The target was a bacterial enoyl-CoA hydratase, with this sequence: MMKPEINDHVAVIRIDHPPANAWDLTTMTAFGKAIAQVESDPCVRVLIITGAGDKFFSAGFDVSDAENTAAISNLGRDVWRRLDRFPKPVIAAINGYALGGGLELAMACHFRLLADAPRLKMGLTELNLGIIPGWGGTQRLPRLVGRAKALEMILFSQTLDAREAFDCGLVDRLVPPEQLLDEAMVMAKRLAERPPVAVRCVLDAFSAGTYEGLDQGLMTEAEGAGTVRQTEDREEGFAAFKEKRKPRFVGR

The starting minibinder had this sequence: SEEEEKKLYKEQGKQVVEKAKELVKDGDPSMITFAEIFEDFEEDDWKALFDKLPVDEIATYLLKLAAN

Modelled complex:
Amino acid sequence: MMKPEINDHVAVIRIDHPPANAWDLTTMTAFGKAIAQVESDPCVRVLIITGAGDKFFSAGFDVSDAENTAAISNLGRDVWRRLDRFPKPVIAAINGYALGGGLELAMACHFRLLADAPRLKMGLTELNLGIIPGWGGTQRLPRLVGRAKALEMILFSQTLDAREAFDCGLVDRLVPPEQLLDEAMVMAKRLAERPPVAVRCVLDAFSAGTYEGLDQGLMTEAEGAGTVRQTEDREEGFAAFKEKRKPRFVGR
Amino acid sequence: SEEEEKKLYKEQGKQVVEKAKELVKDGDPSMITFAEIFEDFEEDDWKALFDKLPVDEIATYLLKLAAN
């Protein structure tokens, strides 16, 4: 039951599969549908993803759904990639343990706010089972924390506490656990005030650079610069600046 | 009663955690840390697991989940 909760241009999706928010085929399919709904809804400008409950963000693949392993693996790879290339800002509000595919989800988001909970652990610990991170961890982790730290975490199945995750660059901010969703919402509302077409163009350029290389990234950036010049929001931005007032962007 | 049910889940959960610790006691220190993660589970968390799996399979399930 992962229907997006939409308020003031911000969608919140809660990962809800007790007790550890692990991903079986049903849960992954529902999440993919929720993501598609958020992407296509012109009223939504920002997405927050968080875990239901107070102990887990997500523990990753649900090993009890073994007969669906290939289907879950393929779908999870596609859904995490869709988030990494999402045309709207995505904030992971990491409320608890983020392990394996669950941490890979958080790394596929654009931003990561972390609850500063004393027992919280994060890691890509798949080698303990003789398997590897299969939802982007071998690629996204080193881009966040550097090559040597990423190899140490993956090869030794090292977990990090909240302070360590912040110090090494894995997460962007630490917040008190009781303030996590409120702080994520504050950030989301600030992002939602930004011109949506321009935001999409920036995210598209970042994505193109990552997946297709620097030249394609620069071409996508140039195309975006042209696109924003034809928007009502560009006119509003110039008018508000001249009139010394706060702009009101409508996403057209 | 509701109090007796909560007490039962908490007691059975402690046994699951101790079994998980025993299963990994000679293993890598990171696996011992994983067994300790489940000390934070409360009665509702244990109920969700006991409704899903036989009690004797839960320690193994949690260790595989945490290592995932």

Nothing here was measured; every structure and every outcome was a computational prediction.

## Trial 1: Asp45Leu

Asp45Leu yielded a binder predicted to grip the target less firmly than the parent sequence, meaning the best design so far. Asp45, in the binder's third helix, had rested against target Pro19 and formed a salt bridge with target Lys55. With leucine there, the binder could not be placed reliably, perhaps because that charge pairing was gone.

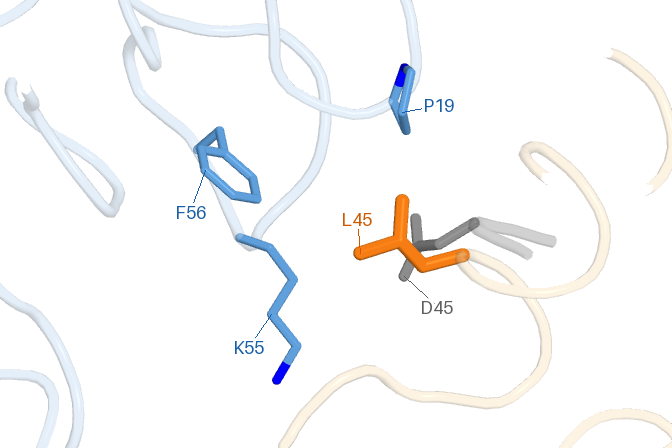
Asp45Leu, with the old side chain in gray, the new one in orange, and target Pro19, Lys55 and Phe56 in blue. Dashes in these pictures mark polar contacts in a single prediction; only those that persist from model to model count as bonds in the text.

## Trial 2: Leu49Tyr

Leu49Tyr rendered the binder less potent at binding, according to the prediction. One turn further along the same helix, Leu49 had leaned on target Pro19. The tyrosine variant found no convincing position on the target, which suggested that a bulky ring fitted poorly beside that proline.

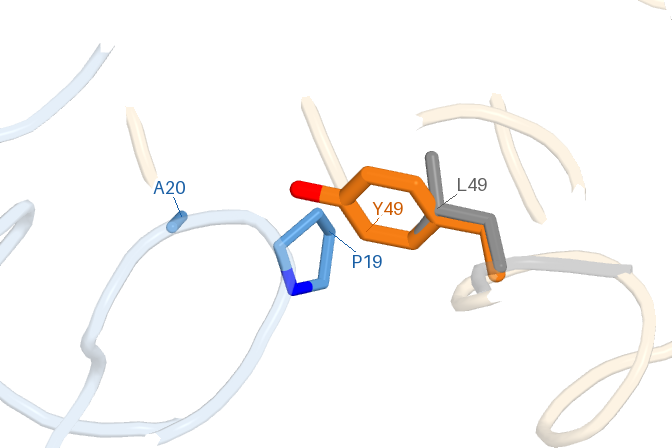
Leu49Tyr beside target Pro19 and Ala20.

## Trial 3: Ser30Lys

The Ser30Lys mutant was classed as reducing predicted affinity. Ser30, in the binder's second helix, had only grazed target Asn128, Phe156 and Ser157, yet lysine left the binding mode uncertain. A spot that accommodated a small hydroxyl may have had no room for a long, charged chain.

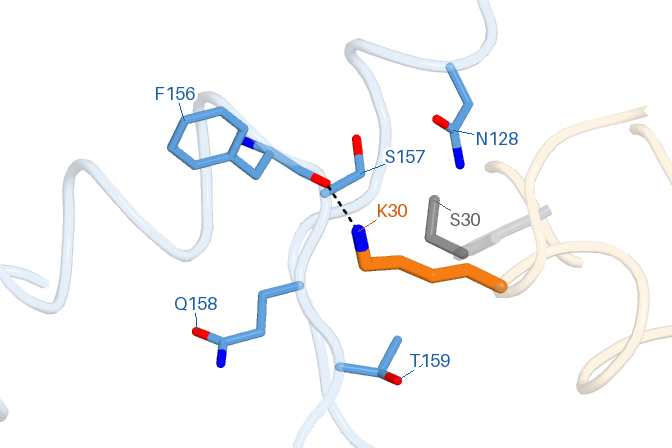
Ser30Lys near target Asn128 and the stretch from Phe156 to Thr159.

## Trial 4: Leu65Val

Taken on its own, Leu65Val appeared to favor binding greatly in the prediction, and the variant became the parent sequence. In the binder's fourth helix, leucine had pressed against target Ala59, whereas the shorter valine just brushed target Ala20, Ala22 and the loop from Ala59 to Val63.

Elsewhere, binder Ser30 gained a hydrogen bond to the backbone of target Ser157, binder Glu39 a salt bridge with target Arg119, and binder Asn68 a backbone hydrogen bond with target Gly101. Binder Lys64 and Ala66 lost their respective links to target Leu129 and Thr125. Trimming one side chain plausibly let the whole binder seat itself better.

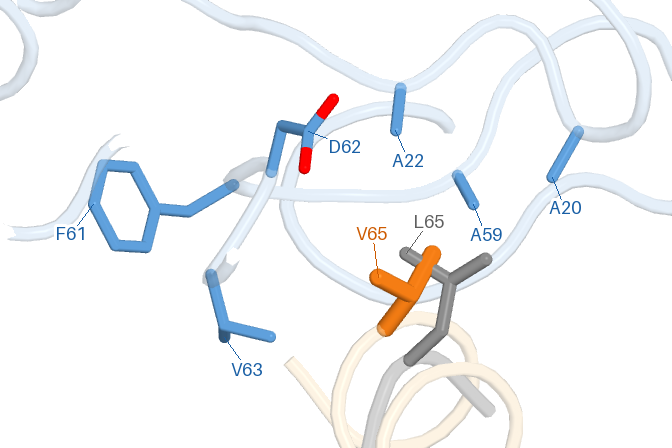
Leu65Val among target Ala20, Ala22, Ala59, Phe61, Asp62 and Val63.

## Trial 5: Asn68Glu

Asn68Glu, modelled in complex with the target, seemed a much weaker binder. The binder's terminal asparagine had touched target Phe61 and made the backbone hydrogen bond with target Gly101. Glutamate kept both and also reached target Leu129 and Ile131, so lost contacts did not explain the result. One possibility was the cost of drawing a charge out of water into hydrophobic surroundings.

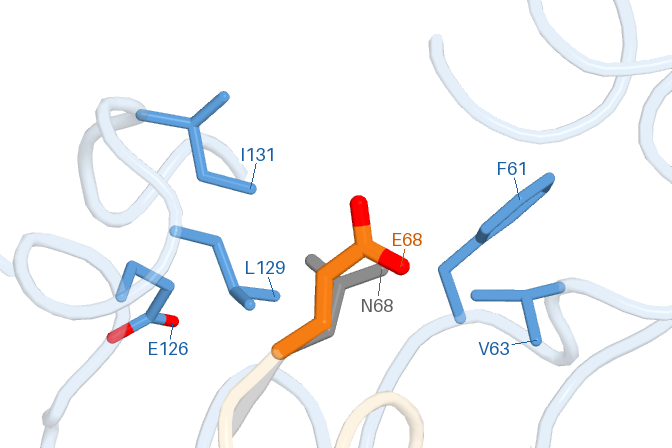
Asn68Glu with target Phe61, Val63, Glu126, Leu129 and Ile131.

## Trial 6: Glu42Ile

Glu42Ile gave a binder expected to hold the target less firmly than the parent sequence did. From the loop between the binder's second and third helices, Glu42 had formed a salt bridge with target Lys55. Isoleucine made no lasting contact with the target. As at position 45, taking an acidic partner away from that lysine was the likely cost.

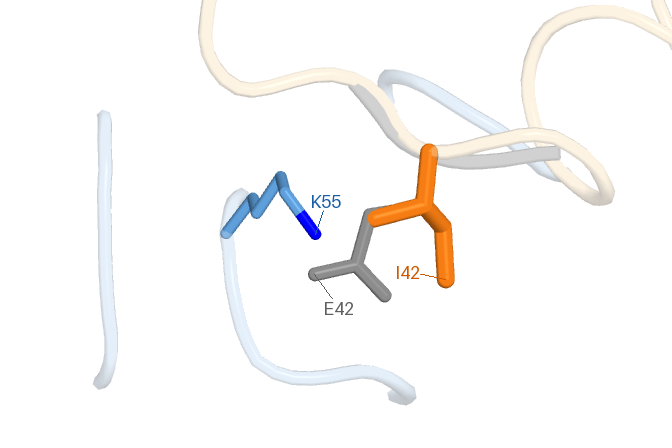
Glu42Ile next to target Lys55.

## Trial 7: Phe41Lys

Phe41Lys made the binder far less potent in predicted binding. In the same binder loop, Phe41 had laid its ring against target Pro19 and Phe56, and with lysine no dependable complex emerged. The swap probably removed a hydrophobic anchor while also bringing a positive charge near target Lys55.

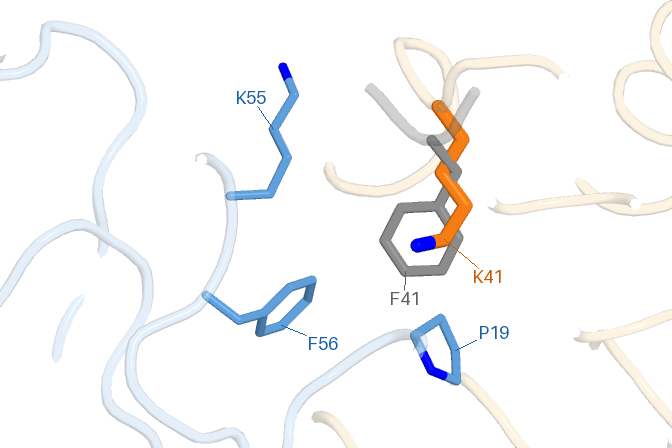
Phe41Lys with target Pro19, Lys55 and Phe56.

## Trial 8: Lys64Asp

For Lys64Asp, the computed verdict was a large reduction in affinity. Lys64, in the binder's fourth helix, had lain against target Val63, while the aspartate variant had no well-defined placement. Lysine carries a long hydrocarbon stem that can cover a nonpolar neighbour. Losing that stem may have mattered, as may adding negative charge near target Asp62.

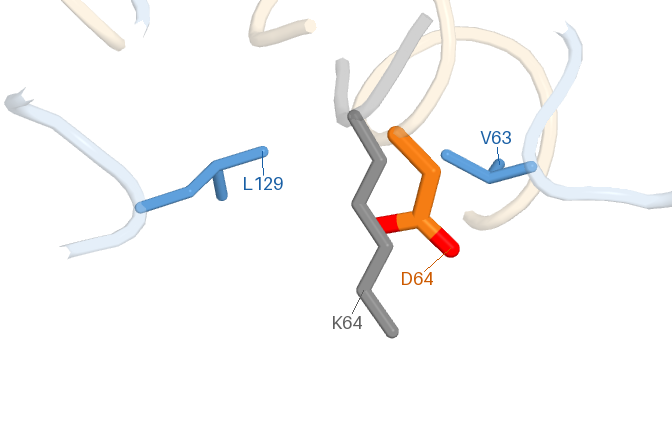
Lys64Asp beside target Val63 and Leu129.

## Trial 9: Ile37Thr

By itself, Ile37Thr was predicted to disfavor binding strongly. Ile37, in the binder's second helix, had nestled against the rings of target Phe56 and Tyr97. With threonine, the binder's position became unclear. Threonine branches like isoleucine but is smaller and polar, so this aromatic patch seemed to need a fuller hydrophobic partner.

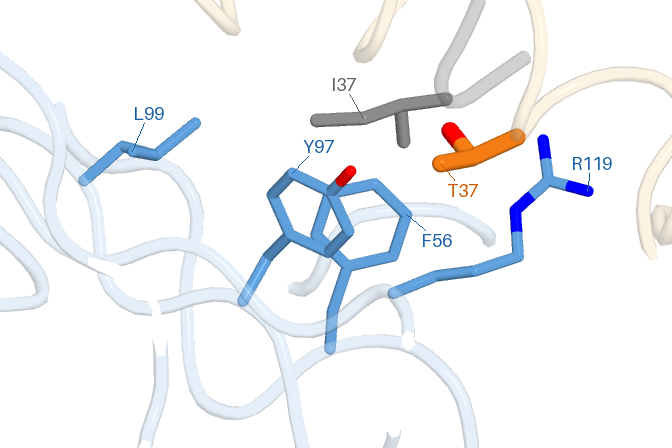
Ile37Thr among target Phe56, Tyr97, Leu99 and Arg119.

## Trial 10: Phe34Thr

Modelled with the target, the Phe34Thr variant looked like a weaker binder. Phe34, one turn earlier in the binder's second helix, had spanned target Leu99, Thr125 and Thr159. Threonine kept no consistent hold on the target, presumably because it was too short and polar to cover that surface.

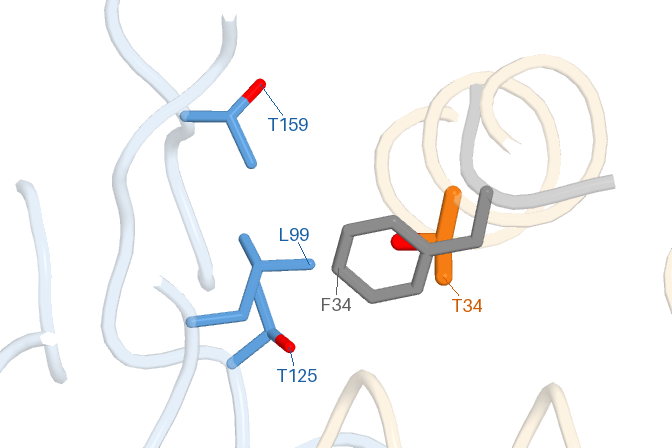
Phe34Thr facing target Leu99, Thr125 and Thr159.

## Trial 11: Leu49Ala

Leu49Ala yielded a binder predicted to grip more firmly than the parent sequence, and it was carried forward alongside Leu65Val. Where leucine had leaned on target Pro19, alanine scarcely reached it. Binder Asp28, Leu53 and Asn68 picked up contacts with target Asn128, Ser64 and Gly60, respectively. Meanwhile, binder Ser30 lost its hydrogen bond to target Ser157, and binder Asp45 came away from Pro19. In keeping with the tyrosine result, less bulk here may have let other parts of the binder settle.

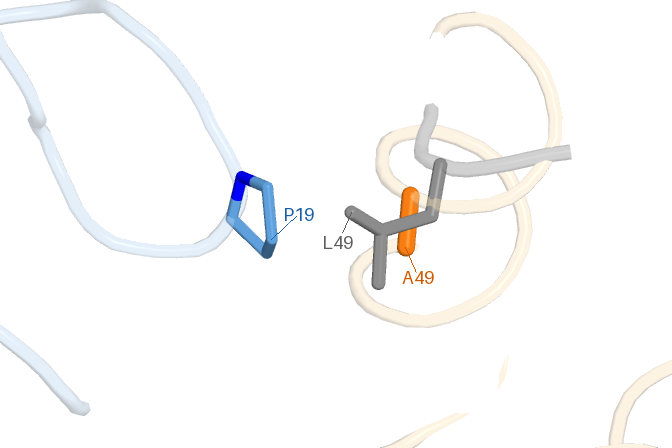
Leu49Ala opposite target Pro19.

## Trial 12: Phe34Leu

Phe34Leu rendered the binder more potent in predicted binding, and this swap also joined the parent sequence. Leucine kept the contact with target Leu99 but gave up those with target Thr125 and Thr159. Binder Phe38 now met target Phe56 and binder Phe41 met target Lys55, although binder Asp28 left target Asn128. Unlike threonine, leucine shed bulk while staying hydrophobic, which may have helped neighbouring side chains engage.

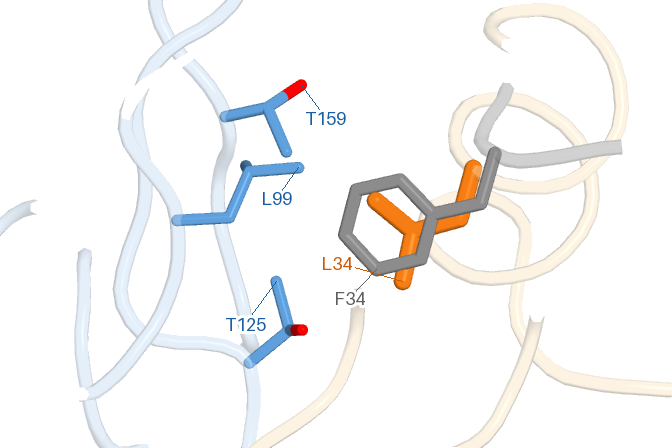
Phe34Leu with target Leu99, Thr125 and Thr159.

## Trial 13: Ala49Phe

The Ala49Phe mutant was classed as sharply reducing predicted affinity. Phenylalanine restored the contact with target Pro19 that alanine had hardly made, and binder Asn68 gained one with target Leu129. However, binder Ile37 and Phe38 both lost target Phe56. Binder Glu42 also moved away from the like-charged target Asp54, evidently without making up the loss. The ring may have acted as a wedge, lifting the second helix off its hydrophobic patch.

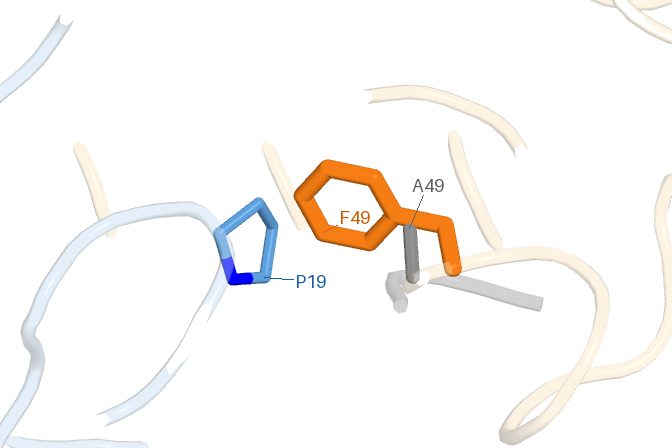
Ala49Phe beside target Pro19.

## Trial 14: Leu34Asp

Considered alone, Leu34Asp appeared to disfavor modelled binding heavily. Binder Leu34 had sat against target Leu99, and the aspartate variant could not be positioned with any certainty. A carboxylate is a poor partner for a leucine side chain. Together with the threonine result, this pointed to a need for nonpolar surface at position 34.

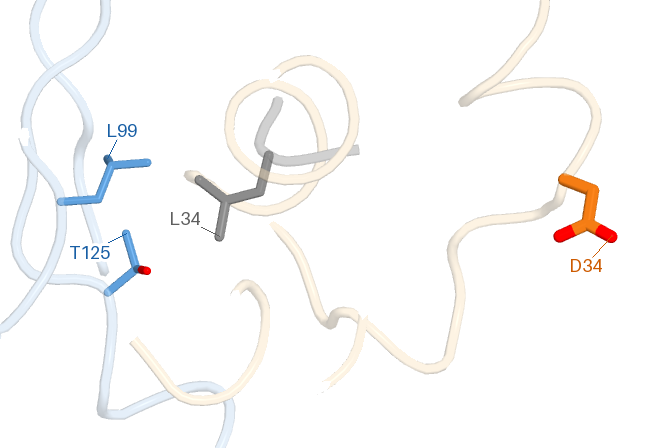
Leu34Asp, laid onto the earlier design's pose, with target Leu99 and Thr125.

## Trial 15: Ile37Arg

The Ile37Arg variant, modelled with the target, came out as a far weaker binder. Binder Ile37 had still been tucked against target Phe56 and Tyr97, whereas arginine gave no trustworthy arrangement. Its length, or repulsion from target Arg119, may have contributed, but the simplest reading covered threonine too: neither supplied a compact hydrophobic surface.

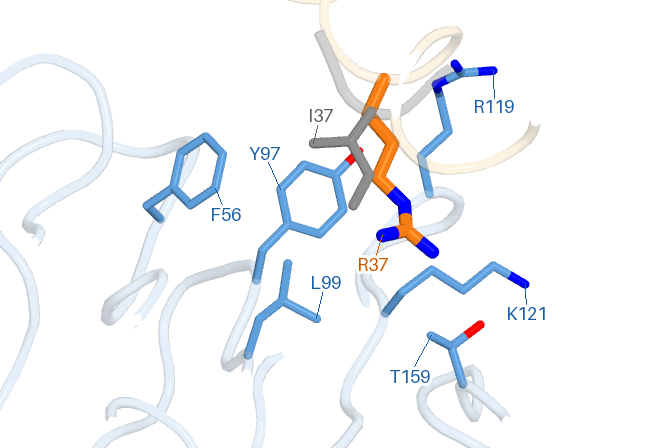
Ile37Arg among target Phe56, Tyr97, Leu99, Arg119, Lys121 and Thr159.

## Trial 16: Glu42Arg

Glu42Arg produced a binder with a looser predicted grip than the parent sequence. Binder Glu42 had touched and paired with target Lys55 while sitting near the like charge of target Asp54. Arginine reversed this, bridging to Asp54 but placing its positive charge near Lys55, and binder Asp45 lost its own bridge to that lysine. Read alongside the isoleucine result, this suggested that Lys55 was the more valuable partner.

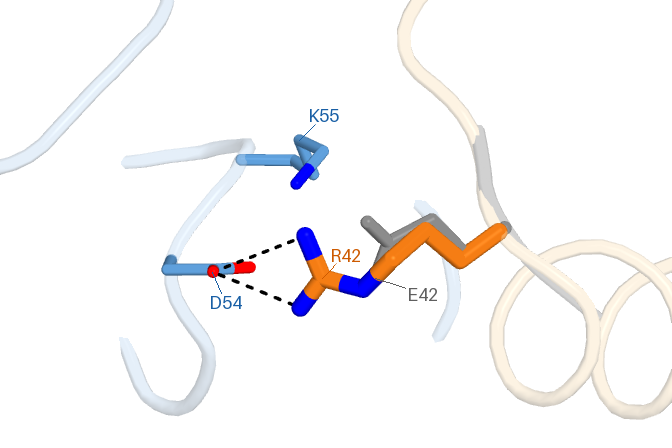
Glu42Arg near target Asp54 and Lys55.

## What the predictions favored

The best design overall was Phe34Leu/Leu49Ala/Leu65Val, which had a confidently modelled interface and was predicted to bind far better than the start.

Its sequence was: SEEEEKKLYKEQGKQVVEKAKELVKDGDPSMITLAEIFEDFEEDDWKAAFDKLPVDEIATYLLKVAAN

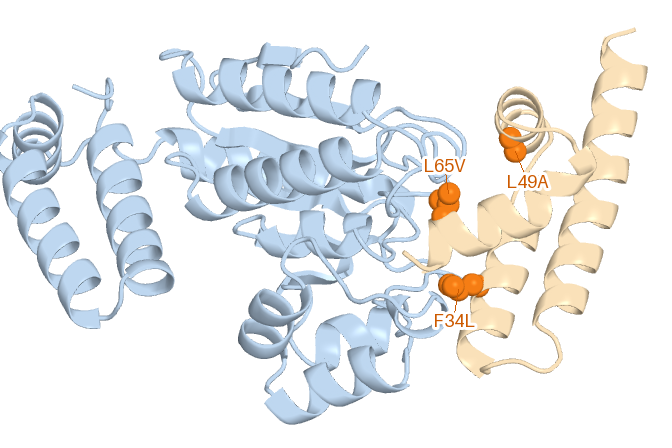
The whole final complex, with the target in pale blue, the binder in pale orange and the Phe34Leu/Leu49Ala/Leu65Val side chains as orange spheres.

The predictions favored a hydrophobic centre, with binder Leu34 on target Leu99, binder Ile37 on target Phe56 and Tyr97, and binder Phe41 on target Pro19 and Phe56. Beside it, they favored acidic side chains at binder positions 42 and 45, paired with target Lys55. Serine was preferred at binder position 30, and the long lysine at 64 against target Val63.

Other modelled contacts were never tested by a swap. Binder Glu39 and Asp40 paired with target Arg119, binder Lys52 and Tyr61 engaged target Asp62, and the backbone at the binder's tail formed hydrogen bonds with target Gly60, Gly101, Thr125 and Glu126.

The predictions argued against polar or charged residues in the hydrophobic centre, acids at binder positions 64 and 68, and aromatic rings at 49. They rewarded nonpolar side chains of modest size, namely leucine at 34, alanine at 49 and valine at 65, each of which seemed to leave the rest of the binder room to meet the target.